# A minibinder against a bacterial flagellar protein

The binder covered a largely hydrophobic helix face on a bacterial flagellar protein, along with neighboring loops and a patch near its N terminus.

Target sequence: MSDSVNVRNCRKCGRIFNYVVGPILCPRCVEEQEKVFQVVKEYVIEHHGADIAEVSRECNVEPSQIQQWIREERLQFADDSPIRIPCEGCGAMIRSGRYCDKCKAAMTNGFREAMGVNKQPAAPTRQPSRNISERDRMRYL

Starting binder, 63 residues: SEEELEEQLEKNIMDPVTIFYLVIKLGGDKKRVRKVYRVFRKFIKDPDYIYDLDYLYREFKNQ

Modelled complex:
């Protein structure tokens, strides 16, 4: 058995691989997806009025994959493009990204609270010996 | 850095699963990682991201 720290099964092909960061896809599946992405990107650049259905049909790519690239902001459409995708948090239609401004703010605020608030206010120190002063890190300057 | 991760999340530059992984890598305590996990589970509904997030959290708890 190989001595691997982050061994995982690829979501697409099931192959075992050494995970570092990013999607749970093996390097071969990542490379294949990147090749398809480049085809889609070129198509979108050349066809400014294309909707997701057209891109899906013409590039032989699932609509859900195209939506994912739009959520990741890897695909960019002209400002007058009719393409909208639903916010993952609430379903509101947005032009790109994963979350509408409202959900993004709520998620970011929750993240800030989780990361920066451990409840014990203390004198600001850059290296707390305990977790006592962690909550003031974001507010001092 | 924590500030960089917050900025990346706010600007939607990194997906939340990648941000969660990096929170774990920062060496945050178990309470902080659990709080971040709970926040992200409220907003992540993509089945693949849910799988990835839950996997990362389970691995973190087992180390």
């Amino acid at each position: 058995m190989s001595d691997s720290v982050n061994v995982r099964n690829c979501r697409k092909c099931g192959r075992i691989f050494n995970y570092v960061v990013g999607p749970i896809l093996c390097p071969r599946c990542v490379e294949e997806q990147e090749k398809v992405f480049q085809v889609v990107k070129e198509y979108v650049i050349e066809h400014h009025g294309a909707d997701i259905a057209e891109v899906s049909r013409e590039c032989n790519v699932e609509p859900s994959q195209i939506q994912q690239w739009i959520r990741e902001e890897r695909l960019q459409f002209a400002d007058d493009s009719p393409i909208r995708i639903p916010c993952e948090g609430c379903g509101a239609m947005i032009r790109s990204g994963r979350y509408c401004d409202k959900c993004k703010a709520a998620m970011t605020n929750g993240f800030r609270e989780a990361m920066g608030v451990n409840k014990q206010p203390a004198a600001p120190t850059r290296q707390p010996s305990r977790n006592i002063s962690e909550r003031d890190r974001m507010r001092y300057l | 850095s924590e500030e960089e991760l917050e900025e990346q999340l706010e600007k939607n530059i990194m997906d939340p699963v990648t941000i969660f992984y990096l929170v774990i890598k920062l060496g945050g305590d178990k309470k902080r990682v659990r709080k971040v996990y709970r926040v992200f589970r409220k907003f992540i509904k993509d089945p693949d991201y849910i799988y990835d997030l839950d996997y990362l959290y389970r691995e973190f708890k087992n180390q």

Initially, the binder's first three helices gathered around target M107, F111 and M115, while its fourth reached target R8, R11 and I24. All structures and binding effects here were computed, not measured, and could be mistaken. Each design was compared with its parent, the best design up to that point.

## L9->I and R32->M

Binder L9, in helix 1, lay against target M107 and F111, and R32, in helix 3, against M115. Together, the replacements were predicted to underperform the parent, which was retained. The pose shifted: I9 kept only F111, M32 reached A114 and M115, and binder I19 and V23 lost hydrophobic contacts. That looser packing may explain the decline, though neither replacement was isolated.

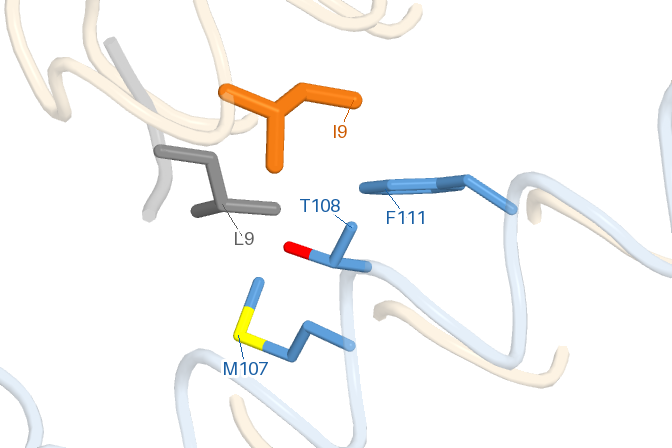
L9->I beside target M107, T108 and F111, with the old side chain gray, the new one orange and target residues blue. These views use one predicted model apiece and draw its polar contacts as dashes; the text follows the consensus of the predictions, so the two can differ.

## K45->S

Binder loop residue K45 rested on target E88 and hydrogen-bonded to it through the backbone. According to the prediction, K45->S left the binder about as good at holding the target, so the parent stayed. Serine only grazed E88, and binder D46 lost its bond there too, suggesting that this attachment contributed little.

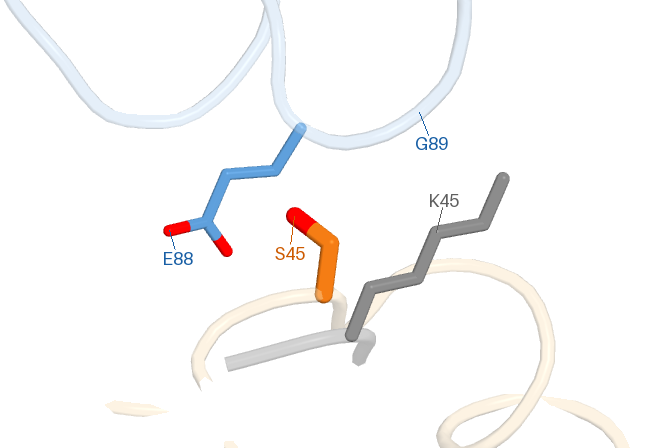
K45->S near target E88 and G89.

## D52->Q

Binder D52, in helix 4, sat against target I24. Predicted binding after D52->Q improved, and this design became the parent. Glutamine packed on target Y19 and hydrogen-bonded to N6 and the V20 backbone. Its longer, neutral side chain can donate hydrogen bonds, which probably suited this patch. Elsewhere, binder N12 and I13 gained bonds to target Y99 and R98, while those to E88 disappeared.

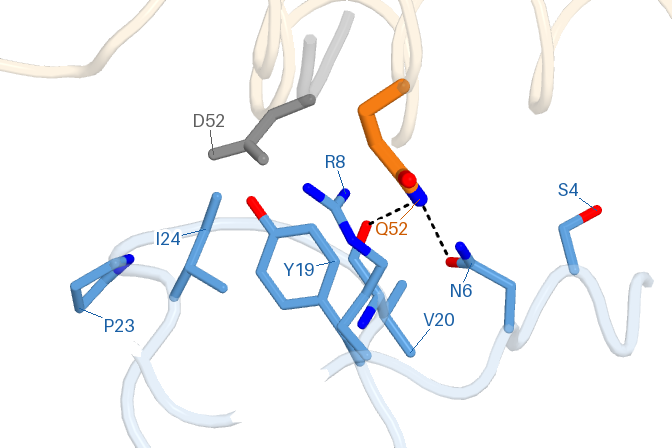
D52->Q among target residues including N6, Y19, V20 and I24.

## N12->W

Binder loop residue N12 hydrogen-bonded to the backbone of target Y99 and touched K104. The N12->W design was predicted to underperform the parent and was dropped. Tryptophan settled on target M107 in a shifted pose, and binder I13 lost its bond to R98. The ring apparently could not substitute for a small amide bonded to the target loop.

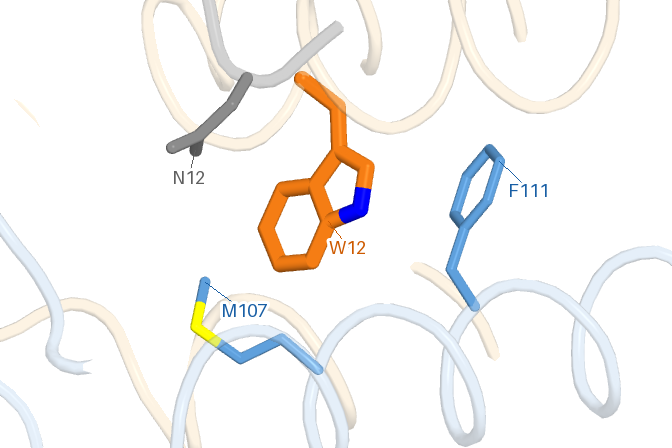
N12->W near target M107 and F111, with the old binder laid onto the new pose.

## L9->D and L56->F

Binder L9 packed against target M107 and F111, while L56, in helix 4, only brushed V21. According to the prediction, the pair made the binder no better or worse at holding the target, and the parent remained. D9 had no stable contact, F56 met target M1, and helix 1 lost packing as the pose moved. Renewed bonds to target E88 may have compensated, so leucine at position 9 did not appear indispensable.

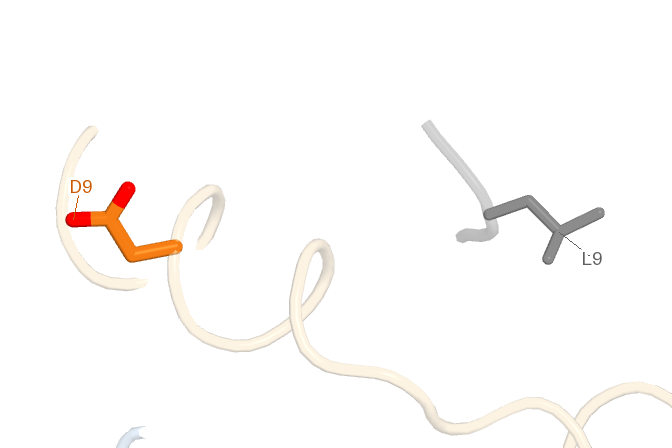
L9->D, with the old binder laid onto the new pose and no target residue close enough to draw.

## V36->F

Binder V36, in helix 3, nestled against target F111 and M115. Predicted binding after V36->F fell sharply, and the replacement was discarded. The complex could not be modelled with confidence, so new contacts were unknown. A phenyl ring was probably too large for the space valine filled.

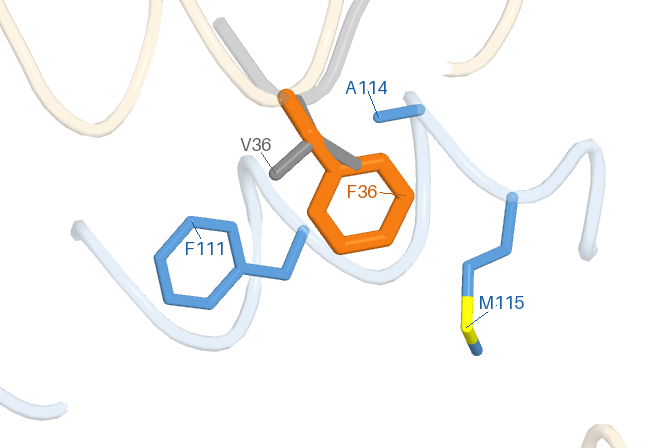
V36->F beside target F111, A114 and M115.

## L5->K

Binder L5, in helix 1, touched target F111. The L5->K design roughly matched the parent in the prediction and was not kept. Lysine found no lasting partner and the pose shifted, with binder I13 reaching target M107 and K45 returning to E88. These gains may have offset the lost helix 1 packing.

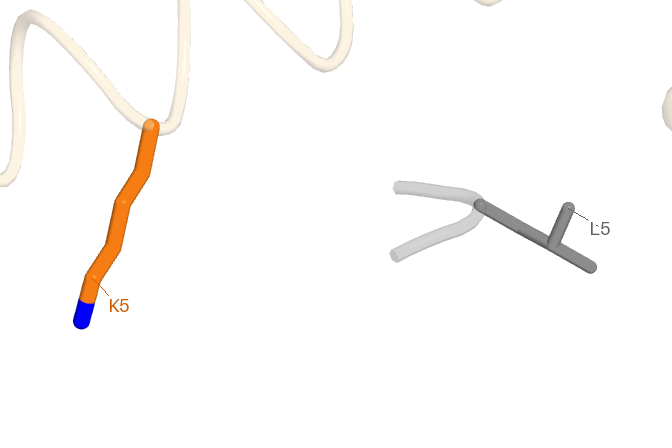
L5->K, with the old binder laid onto the new pose and no target residue near enough to show.

## T18->M

Binder T18, in helix 2, leaned on target V21. According to the prediction, T18->M made little difference to the binder's hold, and the parent stood. Methionine touched the same valine, so its length seemingly added little. Bonds to target E88 returned while those to R98 and Y99 were lost.

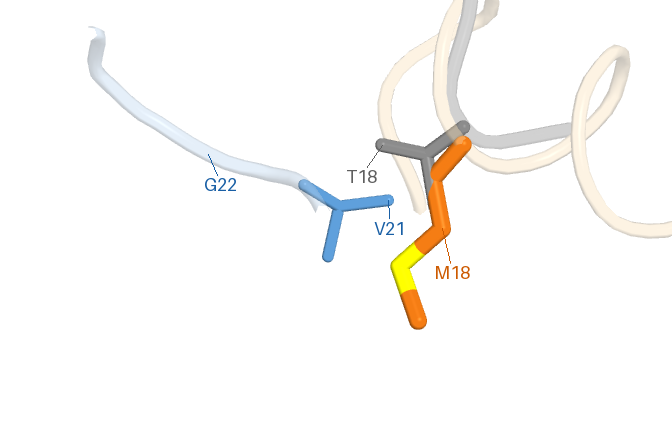
T18->M near target V21 and G22.

## V36->Y

The parent's V36 packed between target F111 and M115. Predicted binding after V36->Y was greatly reduced, so valine stayed. No reliable pose emerged. Tyrosine and phenylalanine fared alike, pointing to ring bulk more than the hydroxyl as the likely problem.

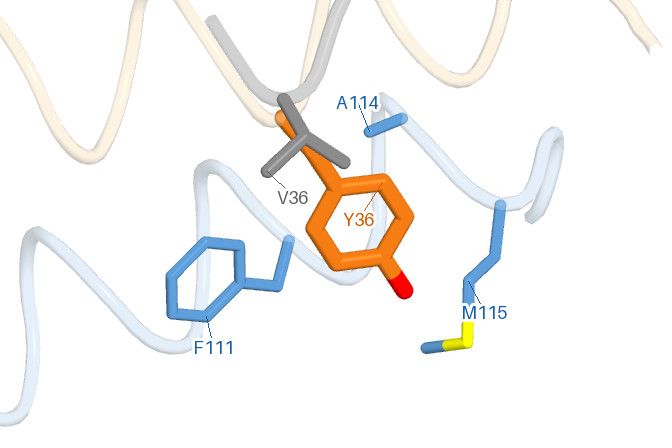
V36->Y beside target F111, A114 and M115.

## I19->M

Binder I19, in helix 2, contacted target F111. The I19->M design was predicted to match the parent, which was retained. Methionine kept that contact, as a flexible hydrophobic side chain might. The pose moved, trading helix 1 packing for contacts from binder I13 and M14, apparently an even exchange.

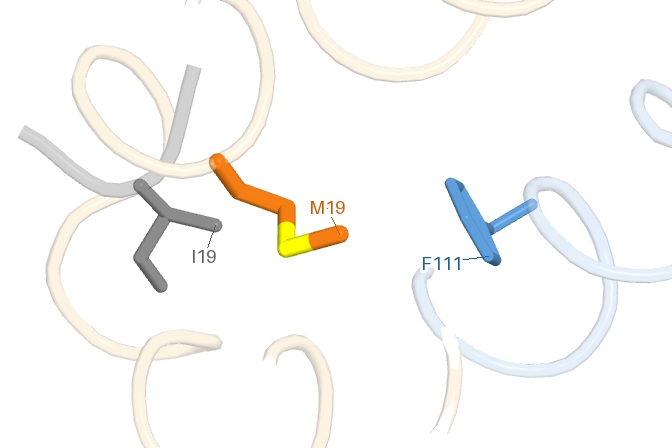
I19->M next to target F111.

## E2->A and P16->L

Binder E2, in helix 1, touched target M115, and P16, in helix 2, lay on Y99 and M107. According to the prediction, the pair made the binder better at holding the target, and both were carried forward. A2 only skimmed the target, while L16 kept proline's partners. Leucine may have filled that hydrophobic spot better, or removing a charge near M115 may have helped; the effects were not separated.

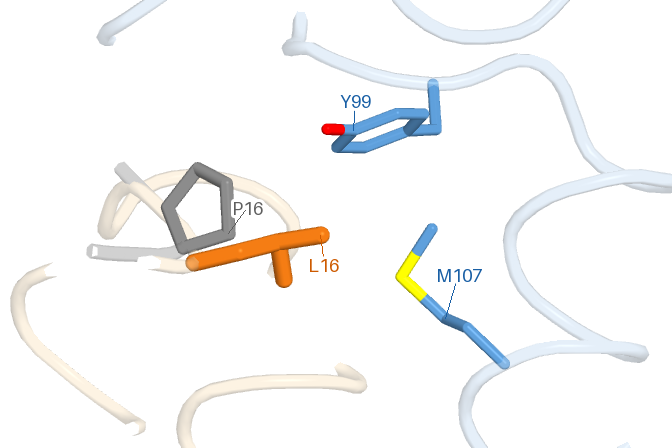
P16->L against target Y99 and M107.

## V23->Q and Y49->V

Binder V23, in helix 2, packed against target F111 and M115, whereas Y49, in helix 4, lightly touched Y19 and G22. Predicted binding after both replacements dropped steeply, and neither was kept. The model gave no trustworthy placement. A polar amide in the hydrophobic center was a plausible cause, but losing the tyrosine could also have mattered.

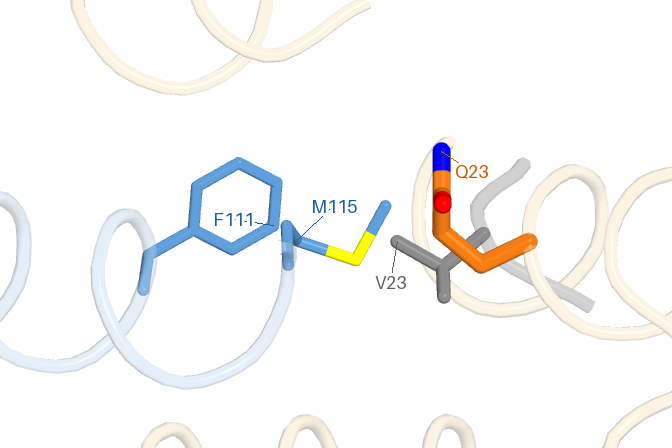
V23->Q near target F111 and M115, with the variant laid onto the earlier design's pose.

## E6->W

Binder E6, in helix 1, touched target F111 and formed a salt bridge with R112. The E6->W design was predicted to stand level with the parent and was set aside. Tryptophan spread over target F111, R112, V117, K119 and P121, and binder E7 paired with K119. These gains perhaps only repaid the lost salt bridge.

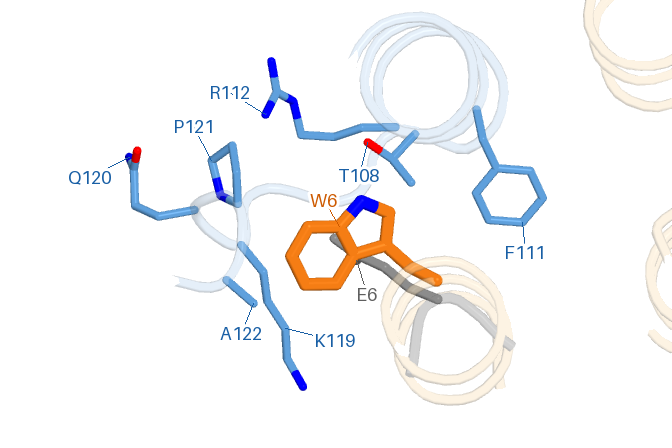
E6->W among target residues including F111, R112, K119 and P121.

## I13->T

Binder loop residue I13 lay against target E72 and E73, with its backbone bonded to R98. According to the prediction, I13->T made the binder far better at holding the target, giving a new parent. Threonine kept the same contacts, so these did not explain the gain. A smaller, polar side chain may simply have been more comfortable beside the glutamates.

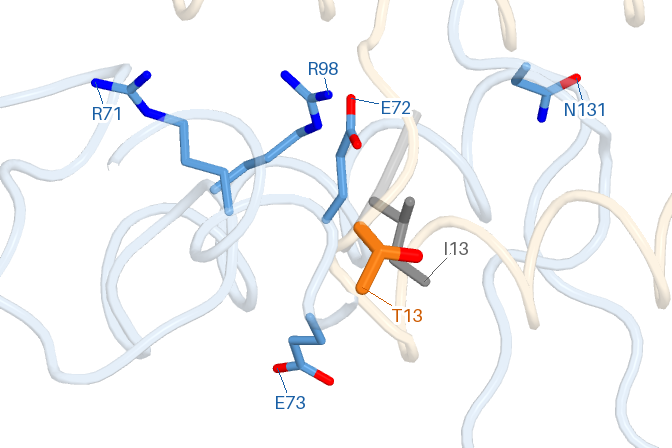
I13->T near target R71, E72, E73 and R98.

## G27->I

Binder loop residue G27 had no consistent contact with the target. Predicted binding after G27->I was essentially unchanged, and glycine stayed. Isoleucine reached target M115, but binder V36 lost that residue and V23 lost F111. The added bulk seemed to redistribute packing without increasing it.

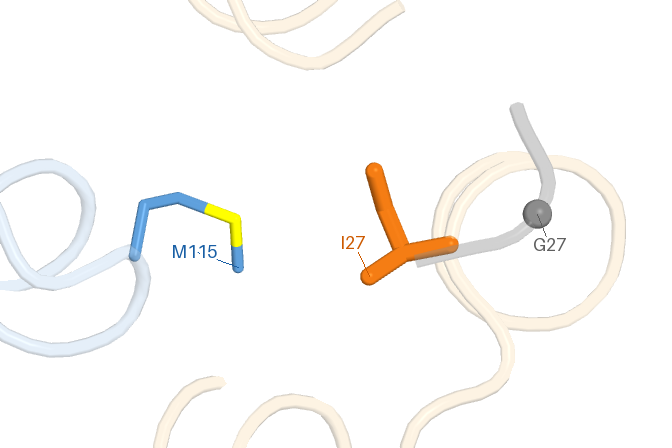
G27->I beside target M115.

## N12->G

Binder N12 touched target G97, Y99 and K104, bonding to the Y99 backbone and, through its own backbone, to R98. The N12->G design was predicted to underperform the parent and was not adopted. Only the R98 bond survived, and binder F43 also lost Y99. With both glycine and tryptophan faring worse, asparagine's size and amide probably mattered.

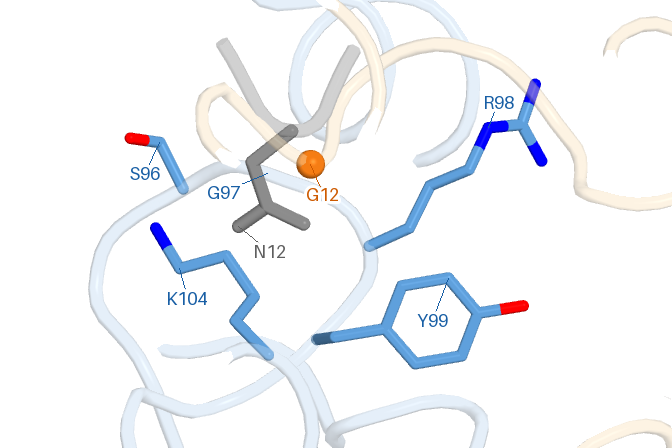
N12->G beside target G97, R98, Y99 and K104.

## E10->L and Y21->I

Binder E10, in helix 1, formed a salt bridge with target R112 and hydrogen bonds with T108 and, through the backbone, K104. Binder Y21, in helix 2, covered target V20 and V21. According to the prediction, the pair made the binder much worse at holding the target, so the parent remained. L10 merely rested on T108, and I21 hardly reached V20. Lost polar bonds, lost aromatic packing or both could have been responsible.

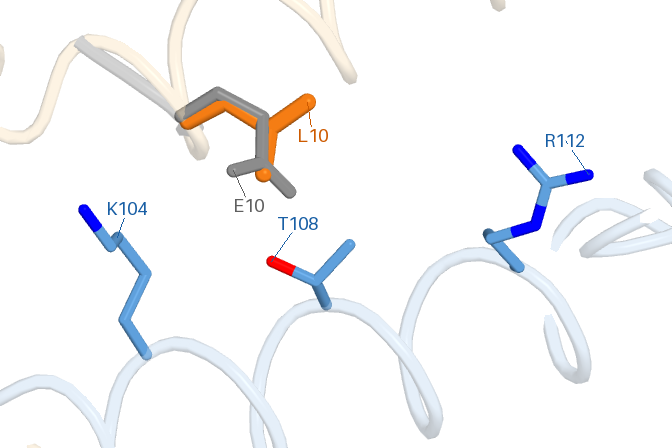
E10->L near target K104, T108 and R112.

## The resulting design

The best design carried E2->A, I13->T, P16->L and D52->Q. It was predicted to bind far better than the starting binder, with a confidently modelled interface.

Final sequence: SAEELEEQLEKNTMDLVTIFYLVIKLGGDKKRVRKVYRVFRKFIKDPDYIYQLDYLYREFKNQ

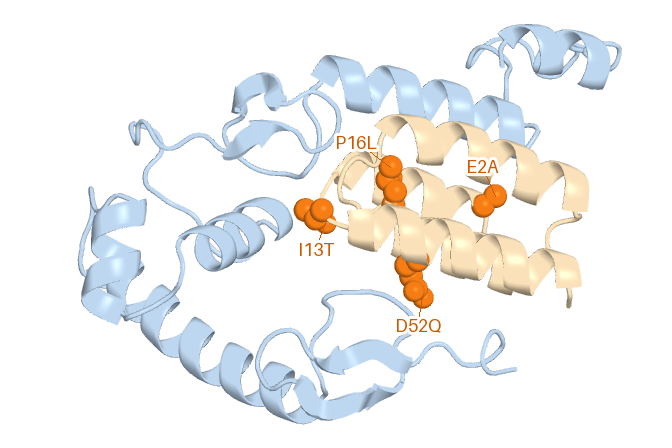
The final complex, with the target pale blue, the binder pale orange and side chains differing from the start as orange spheres.

## What the target wants from a binder

The predictions favored closely fitted hydrophobic side chains over target M107, F111 and M115, supplied by binder L16, V23, V36, F40 and F43. Position 36 favored compact valine over aromatic rings. Positions 40 and 43 were never varied, and leucine at 16 was tested only alongside alanine at 2.

Around that center, the predictions favored polar residues matched to their surroundings: asparagine at binder position 12 for the target Y99 backbone, threonine at 13 beside target E72 and E73, and glutamine at 52 for target Y19 and the V20 backbone. Binder V23, Y49, E10 and Y21 seemed worth preserving, although that evidence came from paired replacements.

The clearest things to avoid were rings at binder position 36 and glycine or tryptophan at 12. Extra hydrophobic bulk at 6, 18 or 27 brought no predicted gain, and the target E88 contact appeared dispensable.